Scientist: This site is rich in arginines, spread over strands and loops, with a tryptophan and some exposed backbone among them. How does a helical minibinder hold on to a surface so charged and so well hydrated? The target is the bacterial UPF0235 protein HRbin27_00914.

Target sequence: MSLQLTEHRDGSIEFWVHLQPRAARTELAGLRDGALVVRVQSPPVDGAANEALRRFLAELLHVPSRQIAITAGARCRRKRVRVAGVRASDLRQLTASDADD

Starting binder: QNPLRDLFVYLHNRIADAVDEYEDRLAAGAAGGAAALERIAREIRRLRRRAEVAIRIIRRRREQQGDEDEEEEAELEEMERIVRMLRRRYA

Here is the predicted structure of the unmutated complex.
């Protein structure tokens, strides 16, 4: 299963993130049902978790954190994220879990 | 302020917790865990049924009121995807 992405006319992309709490560190943990799995240290349902996710993705994707927004699911374990300045192909490659990569 | 929306968020998060627990136990491969797995599966099925009801009520309200809240629509669509997965995996 690959990461399901929406590409917008302005060049930004959207995708779903599934947060897994109580991790030793924030890290990528693969894909689940078309969503990117990210482990986080904090509980996934408050503003601290949202900020930790934005910082993590900014570092991972090498963009300023202001180019990353949570556009749905702010109080939920699954959050929709919109990123500007990142190519959909690059994100798919970075998150691929297949043996090919 | 919105009890139905609060219930929806609660159910979403409870389902995510239960599924993560189930998958963690399954991945650990522990013998003698079949009863625990079945207990969690029953909880998942119960939560799924409550989520289906919540989704139905929220969608009826939105249709009757012409509600165009895009964030709520996206959350509902994602929960419907989750519910379909739960039906397949935890039948």
């Amino acid at each position: 299963m690959s990461l399901q992405l929406t590409e917008h006319r302005d060049g930004s992309i959207e995708f779903w993130v599934h947060l897994q709490p109580r991790a030793a560190r924030t890290e990528l943990a693969g894909l689940r049902d078309g969503a990117l799995v990210v482990r986080v240290q904090s509980p996934p349902v408050d503003g601290a978790a949202n900020e930790a996710l934005r910082r993590f993705l900014a570092e991972l994707l090498h963009v300023p954190s202001r180019q990353i927004a949570i556009t749905a699911g702010a109080r939920c374990r699954r959050k929709r994220v919109r990123v500007a300045g990142v190519r959909a192909s690059d994100l798919r490659q970075l998150t691929a879990s297949d043996a090919d990569d | 302020q919105n009890p139905l929306r609060d219930l929806f968020v609660y159910l979403h998060n409870r389902i995510a917790d239960a599924v993560d627990e189930y998958e963690d136990r399954l991945a650990a491969g522990a013998a003698g865990g079949a009863a625990a797995l079945e207990r969690i599966a029953r909880e998942i099925r119960r939560l799924r049924r409550r989520a289906e009801v919540a989704i139905r009520i929220i969608r009826r309200r939105r249709e009757q009121q012409g509600d165009e809240d895009e964030e709520e629509e996206a959350e509902l669509e994602e929960m419907e995807r989750i519910v379909r997965m739960l039906r397949r995996r935890y039948a």

Colleague: The starting design presents its first and third helices, both carrying acidic side chains. All structures and outcomes here are computed rather than measured, with binding judged by a model's score for the interface.

Scientist: Mutations are numbered on the binder, and each mutant is compared with the current lead, initially the starting design. What does Glu75→Tyr do?

Colleague: Predicted affinity decreases sharply. Glu75 lies against the target's Gly73 and hydrogen-bonds to its backbone. With tyrosine, the binder has no reliable placement. A bulky ring may be unable to make that close polar approach to the loop.

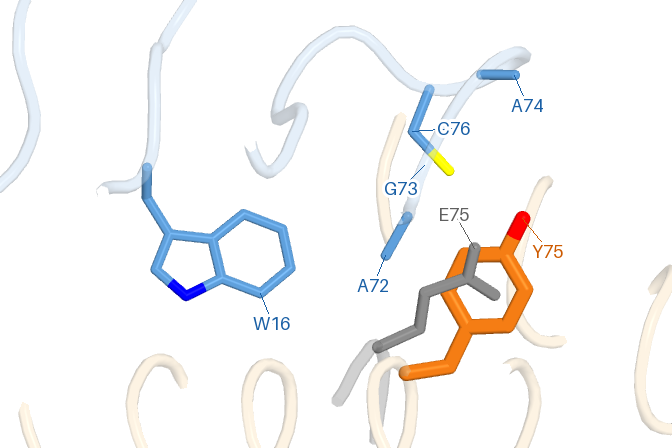
Glu75→Tyr near the target's Ala72, Gly73 and Ala74, with the old side chain gray, the new one orange and target residues blue. The close-ups each come from a single predicted structure, whose polar contacts are dashed; the discussion ignores those that don't recur across predictions.

Scientist: And Met85→Ile, further along the third helix?

Colleague: It is predicted to bind better and becomes the current lead. Both side chains rest on the target's Asp33, but the binder's Arg89 now forms a salt bridge with that aspartate too. The shorter, stiffer isoleucine may let this end of the helix settle more favorably.

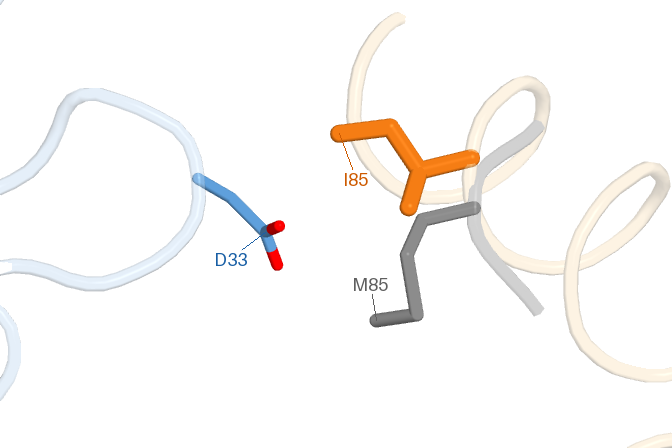
Met85→Ile beside the target's Asp33.

Scientist: What about His12→Tyr in the first helix?

Colleague: That mutant is inferior by the score. His12 fits against the target's Cys76, Arg77 and Arg78, with a hydrogen bond to the Arg78 backbone. The tyrosine version yields no trustworthy complex, perhaps because the longer side chain crowds this stretch.

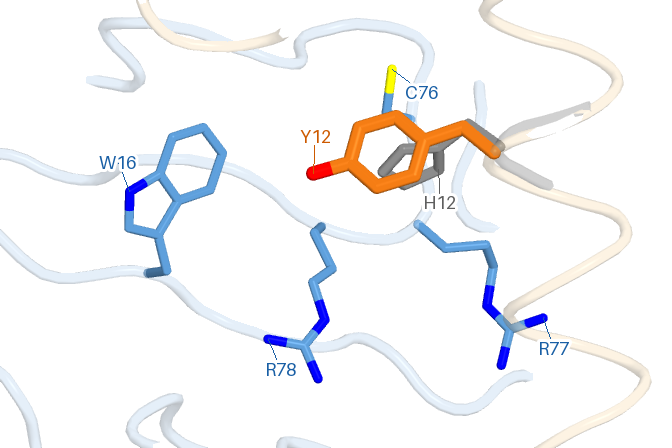
His12→Tyr with the target's Trp16, Cys76, Arg77 and Arg78.

Scientist: How does Ala16→Asp + Ile85→Leu fare?

Colleague: It is predicted to bind worse. In the current lead, Ala16 touches the target's Arg77 and Ile85 touches its Asp33, but the mutant's position is uncertain. An acid near arginine sounds attractive, yet it may fit poorly in an alanine's space. The leucine could equally be responsible.

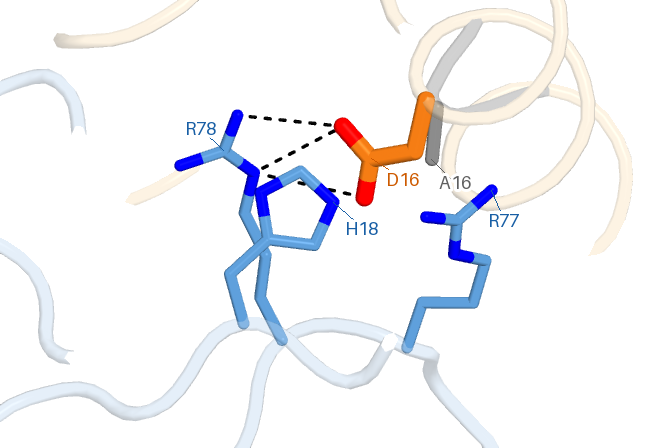
Ala16→Asp near the target's His18, Arg77 and Arg78.

Scientist: What happens with Val83→Asn?

Colleague: Predicted affinity increases, so the mutation is kept. Neither valine nor asparagine makes a lasting contact with the target from this third-helix position. The contacts don't explain the gain, though an indirect effect on the binder's shape is possible.

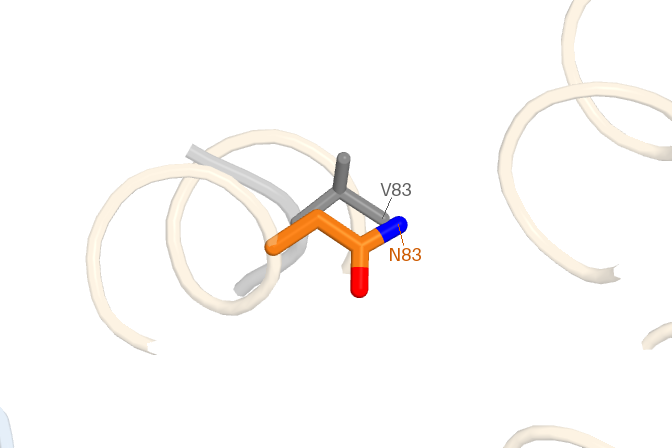
Val83→Asn, with no target residue near enough to draw.

Scientist: And Glu71→Asn + Glu78→Arg?

Colleague: This pair is far inferior by the score. Glu71 lies on the target's Thr71 and Ala72, while Glu78 rests against its Trp16 and Arg78 and forms a salt bridge with the latter. The mutant cannot be placed with confidence. Setting arginine opposite arginine plausibly causes repulsion, though shortening residue 71 may also matter.

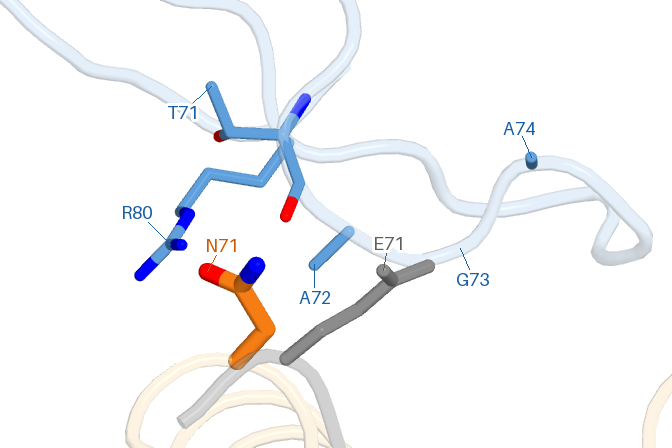
Glu71→Asn laid onto the earlier design's pose, near the target's Thr71, Ala72 and Arg80.

Scientist: What does Glu71→Met + Arg89→Ile give?

Colleague: A large decrease in predicted affinity. The binder loses Glu71's contact with the target's Thr71 and Ala72, along with Arg89's salt bridge to its Asp33, and neither hydrophobic replacement finds a steady partner. The binder's Arg5 also comes near the target's Arg75, a like charge. Both ends of the third helix change, so I can't divide the blame.

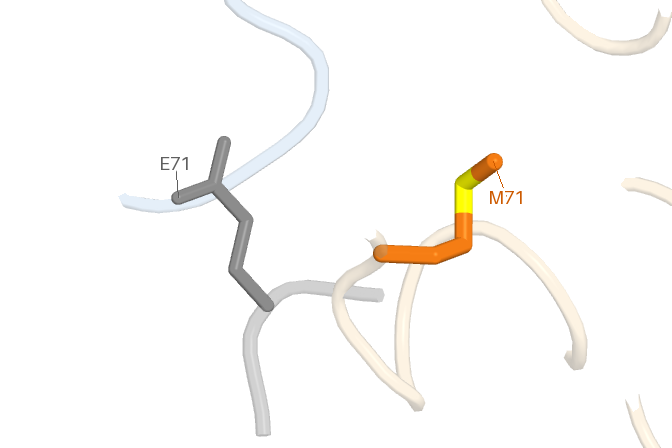
Glu71→Met with the old binder laid onto the new pose and no target residue close enough to draw.

Scientist: How about Asp6→Pro + Glu78→Arg?

Colleague: It is predicted to bind much worse, with no dependable arrangement on the target. Proline removes Asp6's salt bridge to the target's Arg75 and may distort the first helix. Arginine at binder position 78 again puts positive charge opposite the target's Arg78. That recurrence makes it a suspect, although it never appears alone.

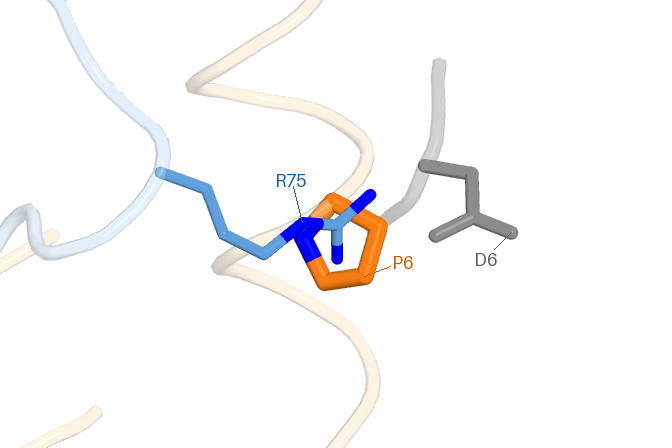
Asp6→Pro laid onto the earlier design's pose, beside the target's Arg75.

Scientist: Then Arg5→Tyr + Asp6→Glu?

Colleague: The mutant is superior by the score and takes over as the current lead. Glu6 preserves the salt bridge to the target's Arg75, and Tyr5 grazes that residue, where Arg5 has no steady contact. The binder's Val9 loses touch with the target's Cys76. Either a longer acid or one less positive charge nearby could account for the gain.

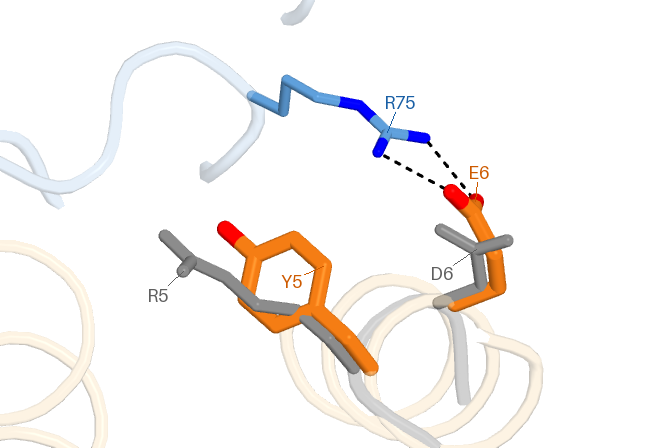
Arg5→Tyr + Asp6→Glu beside the target's Arg75.

Scientist: What is the result for Asn13→His?

Colleague: Predicted affinity decreases steeply. Asn13 lies against the target's Arg77 and hydrogen-bonds to the backbone of both Arg75 and Arg77. Histidine touches the target's Val45, Cys76 and Arg77 but keeps only the bond to Arg75, and the binder's Val9 comes away from Arg75. The small amide seems to match this backbone in a way that extra ring contacts cannot replace.

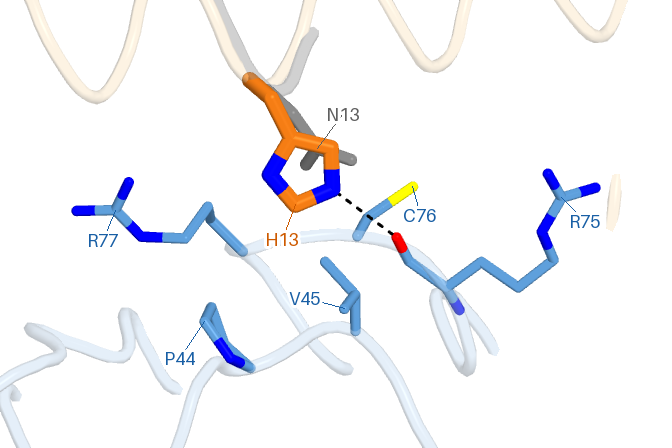
Asn13→His among the target's Pro44, Val45, Arg75, Cys76 and Arg77.

Scientist: And its neighbor, with His12→Ser?

Colleague: Predicted binding is about the same, and histidine stays. Serine only brushes the target's Cys76, giving up histidine's packing and its backbone hydrogen bonds to Arg77 and Arg78. New contacts may compensate: the binder's Asp20 meets the target's Gln20, and the binder's Ala74 meets Trp16. Given the tyrosine result, this position appears to tolerate shrinking better than growing.

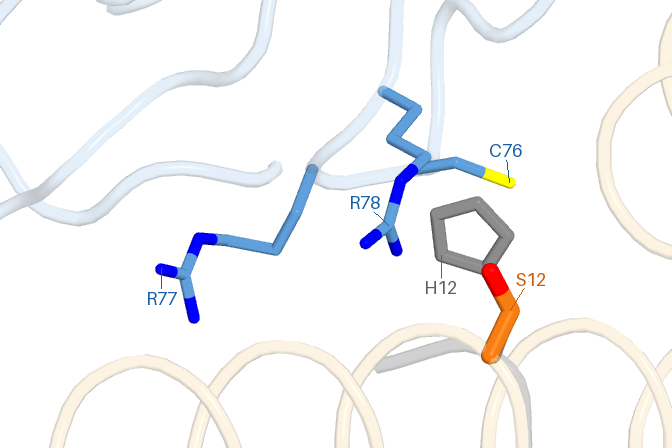
His12→Ser facing the target's Cys76, Arg77 and Arg78.

Scientist: Where does Glu23→Arg + Glu78→Gln stand?

Colleague: It is inferior by the score. Glu23 only skims the target's Arg32, whereas Arg23 presses a like charge against it. Gln78 keeps the contact with the target's Trp16 but loses the salt bridge to its Arg78. Even with the binder's Arg81 no longer near that arginine, the pair probably worsens the charge match, and neither mutation is isolated.

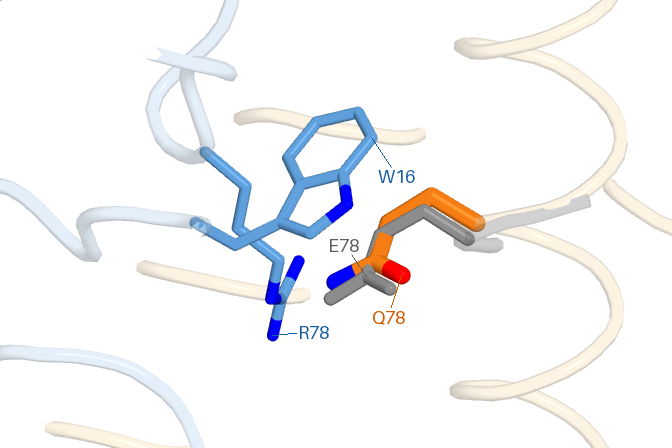
Glu78→Gln beside the target's Trp16 and Arg78.

Scientist: What about Ala16→Ser + Asp24→Arg?

Colleague: This one is predicted to bind better, and both mutations carry forward. Serine sits on the target's Arg77 as alanine does, and position 24 has no regular partner before or after. The binder's Asp20 gains contact with the target's Gln20 while giving up a salt bridge to Arg77. That small rearrangement may help, but it can't be assigned to either mutation.

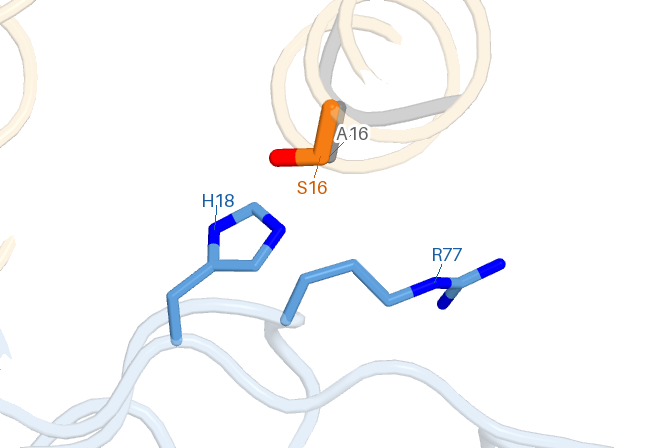
Ala16→Ser near the target's His18 and Arg77.

Scientist: And Tyr5→Lys + Glu71→Ala?

Colleague: Predicted affinity decreases. Lysine loses tyrosine's light touch on the target's Arg75 and restores positive charge to that part of the binder. Alanine still meets the target's Ala72 but no longer reaches its Thr71. Either change could weaken an edge of the interface.

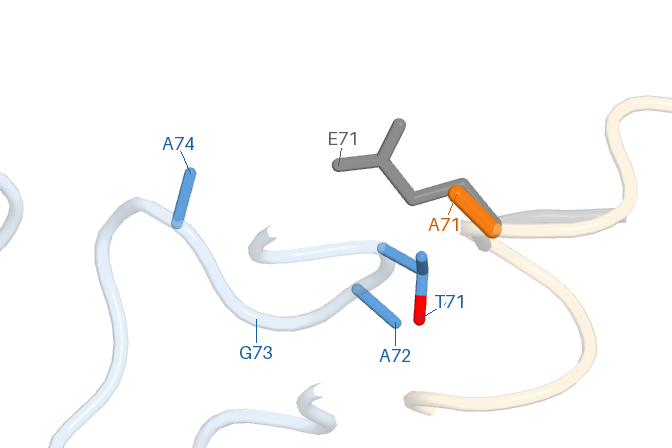
Glu71→Ala near the target's Thr71, Ala72, Gly73 and Ala74.

Scientist: How does Phe8→Lys + Ser16→Arg compare?

Colleague: It is predicted to bind far worse, and the binder sits differently on the target. Phe8's faint contact with the target's Cys76 disappears, as does Ser16's contact with Arg77, and neither new residue engages. Two added positive charges facing an arginine-rich loop are a plausible cause, as is the bulk at position 16.

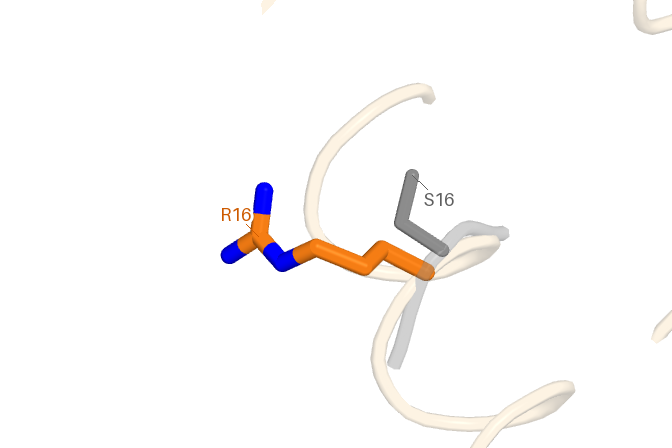
Ser16→Arg with the old binder laid onto the new pose and no target residue within drawing range.

Scientist: What does Phe8→Leu do by itself?

Colleague: It is far inferior by the score. Leucine drops the slight contact with the target's Cys76, and the binder's His12 loses its packing on Arg77 and both backbone hydrogen bonds. The binder does gain contacts, from Val9 to Cys76 and from Asp20 to Arg77. Since serine is tolerated at 12, these changes hardly explain so large a fall. The phenyl ring may help position the whole helix, which could also bear on the lysine mutant.

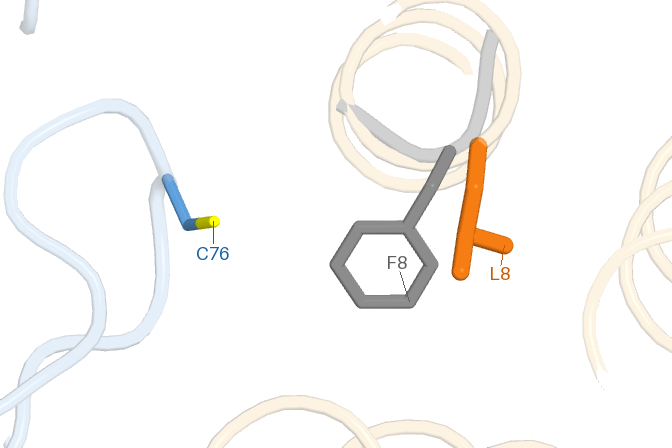
Phe8→Leu near the target's Cys76.

Scientist: And the two amides, Asp20→Asn + Glu78→Gln?

Colleague: Predicted affinity decreases greatly. Asp20 hydrogen-bonds to the target's His18 and Gln20 and forms a salt bridge with its Arg32, while Glu78 engages the target's Trp16 and Arg78. The binder shifts to another orientation, in which neither amide holds a contact. Shape is nearly conserved, so the loss of two negative charges is the likely cause, with their shares unknown.

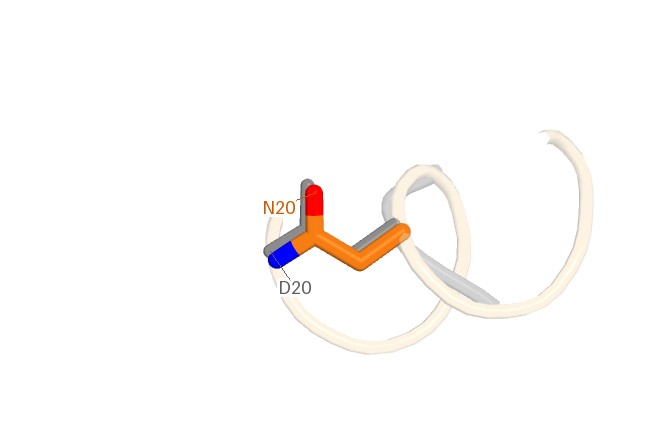
Asp20→Asn with the old binder laid onto the new pose and no target residue near enough to show.

Scientist: What of Glu38→Ala + Ile57→Gln in the second helix?

Colleague: The mutant is predicted to bind better and becomes the current lead. Neither position has a steady contact with the target in either version, so the interface offers no explanation. Alanine favors helices and glutamine suits solvent, but a benefit to the fold is only a guess.

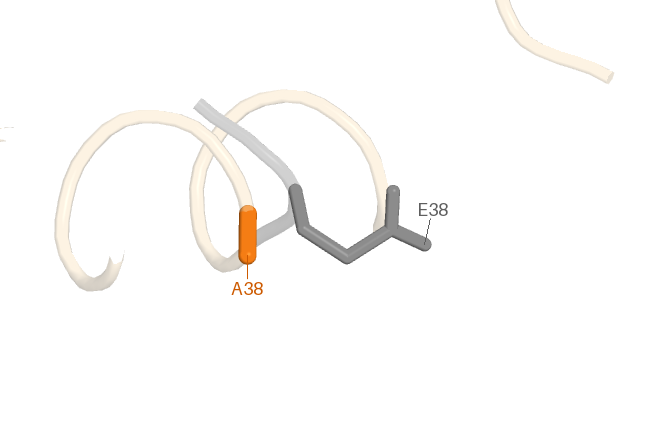
Glu38→Ala, with no target residue close enough to draw.

Scientist: And Glu78→Ile alone?

Colleague: The score is essentially unchanged, so glutamate remains. Isoleucine keeps the contact with the target's Trp16 while losing both the packing and the salt bridge with its Arg78. That bridge therefore looks dispensable, at least when a hydrophobic group covers the tryptophan. It also cautions against blaming the glutamine double mutants on position 78 alone.

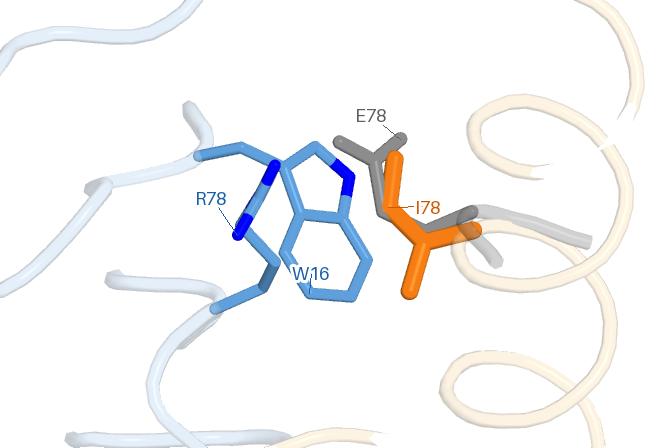
Glu78→Ile beside the target's Trp16 and Arg78.

Scientist: Which design is best overall?

Colleague: The one carrying Arg5→Tyr + Asp6→Glu + Ala16→Ser + Asp24→Arg + Glu38→Ala + Ile57→Gln + Val83→Asn + Met85→Ile. It is predicted to bind far better than the start, with a confidently modelled interface.

Final binder: QNPLYELFVYLHNRISDAVDEYERRLAAGAAGGAAALARIAREIRRLRRRAEVAIRQIRRRREQQGDEDEEEEAELEEMERINRILRRRYA

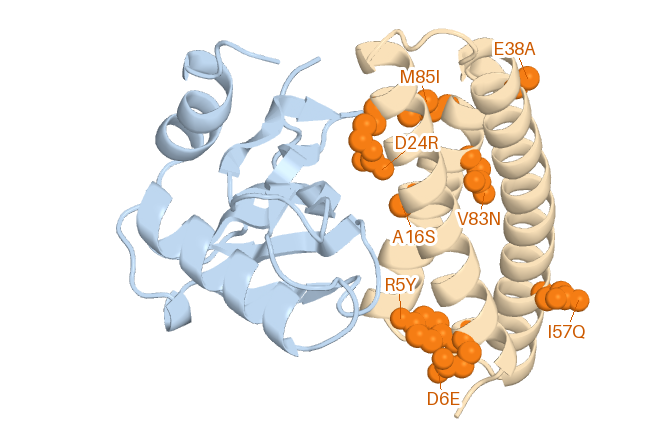
The whole final complex, with the target pale blue, the binder pale orange and side chains that differ from the start as orange spheres.

Scientist: So what does this target want from a binder?

Colleague: The predictions favor acids placed against its arginines, combined with a close fit to its loop backbone. On the binder's first helix, Glu6, Asp17 and Asp20 meet the target's Arg75, Arg77 and Arg32, respectively. Asn13 supplies a compact amide for the backbone, and Phe8 matters more than its slight contact suggests. Position 12 accepts histidine or serine, and the best designs keep 16 small and uncharged.

On the binder's third helix, Glu70 pairs with the target's Arg80, Glu71 reaches its Thr71, and Glu75 bonds to the Gly73 backbone. Position 78 can cover the target's Trp16 with glutamate or isoleucine. Ile85 and Arg89 meet the target's Asp33, where a positive charge has a natural partner.

The predictions argue against tyrosine at binder positions 12 or 75, histidine at 13 and leucine at 8. More tentatively, since the evidence comes from paired mutations, they discourage adding positive charge opposite the target's arginines or removing several charged anchors at once.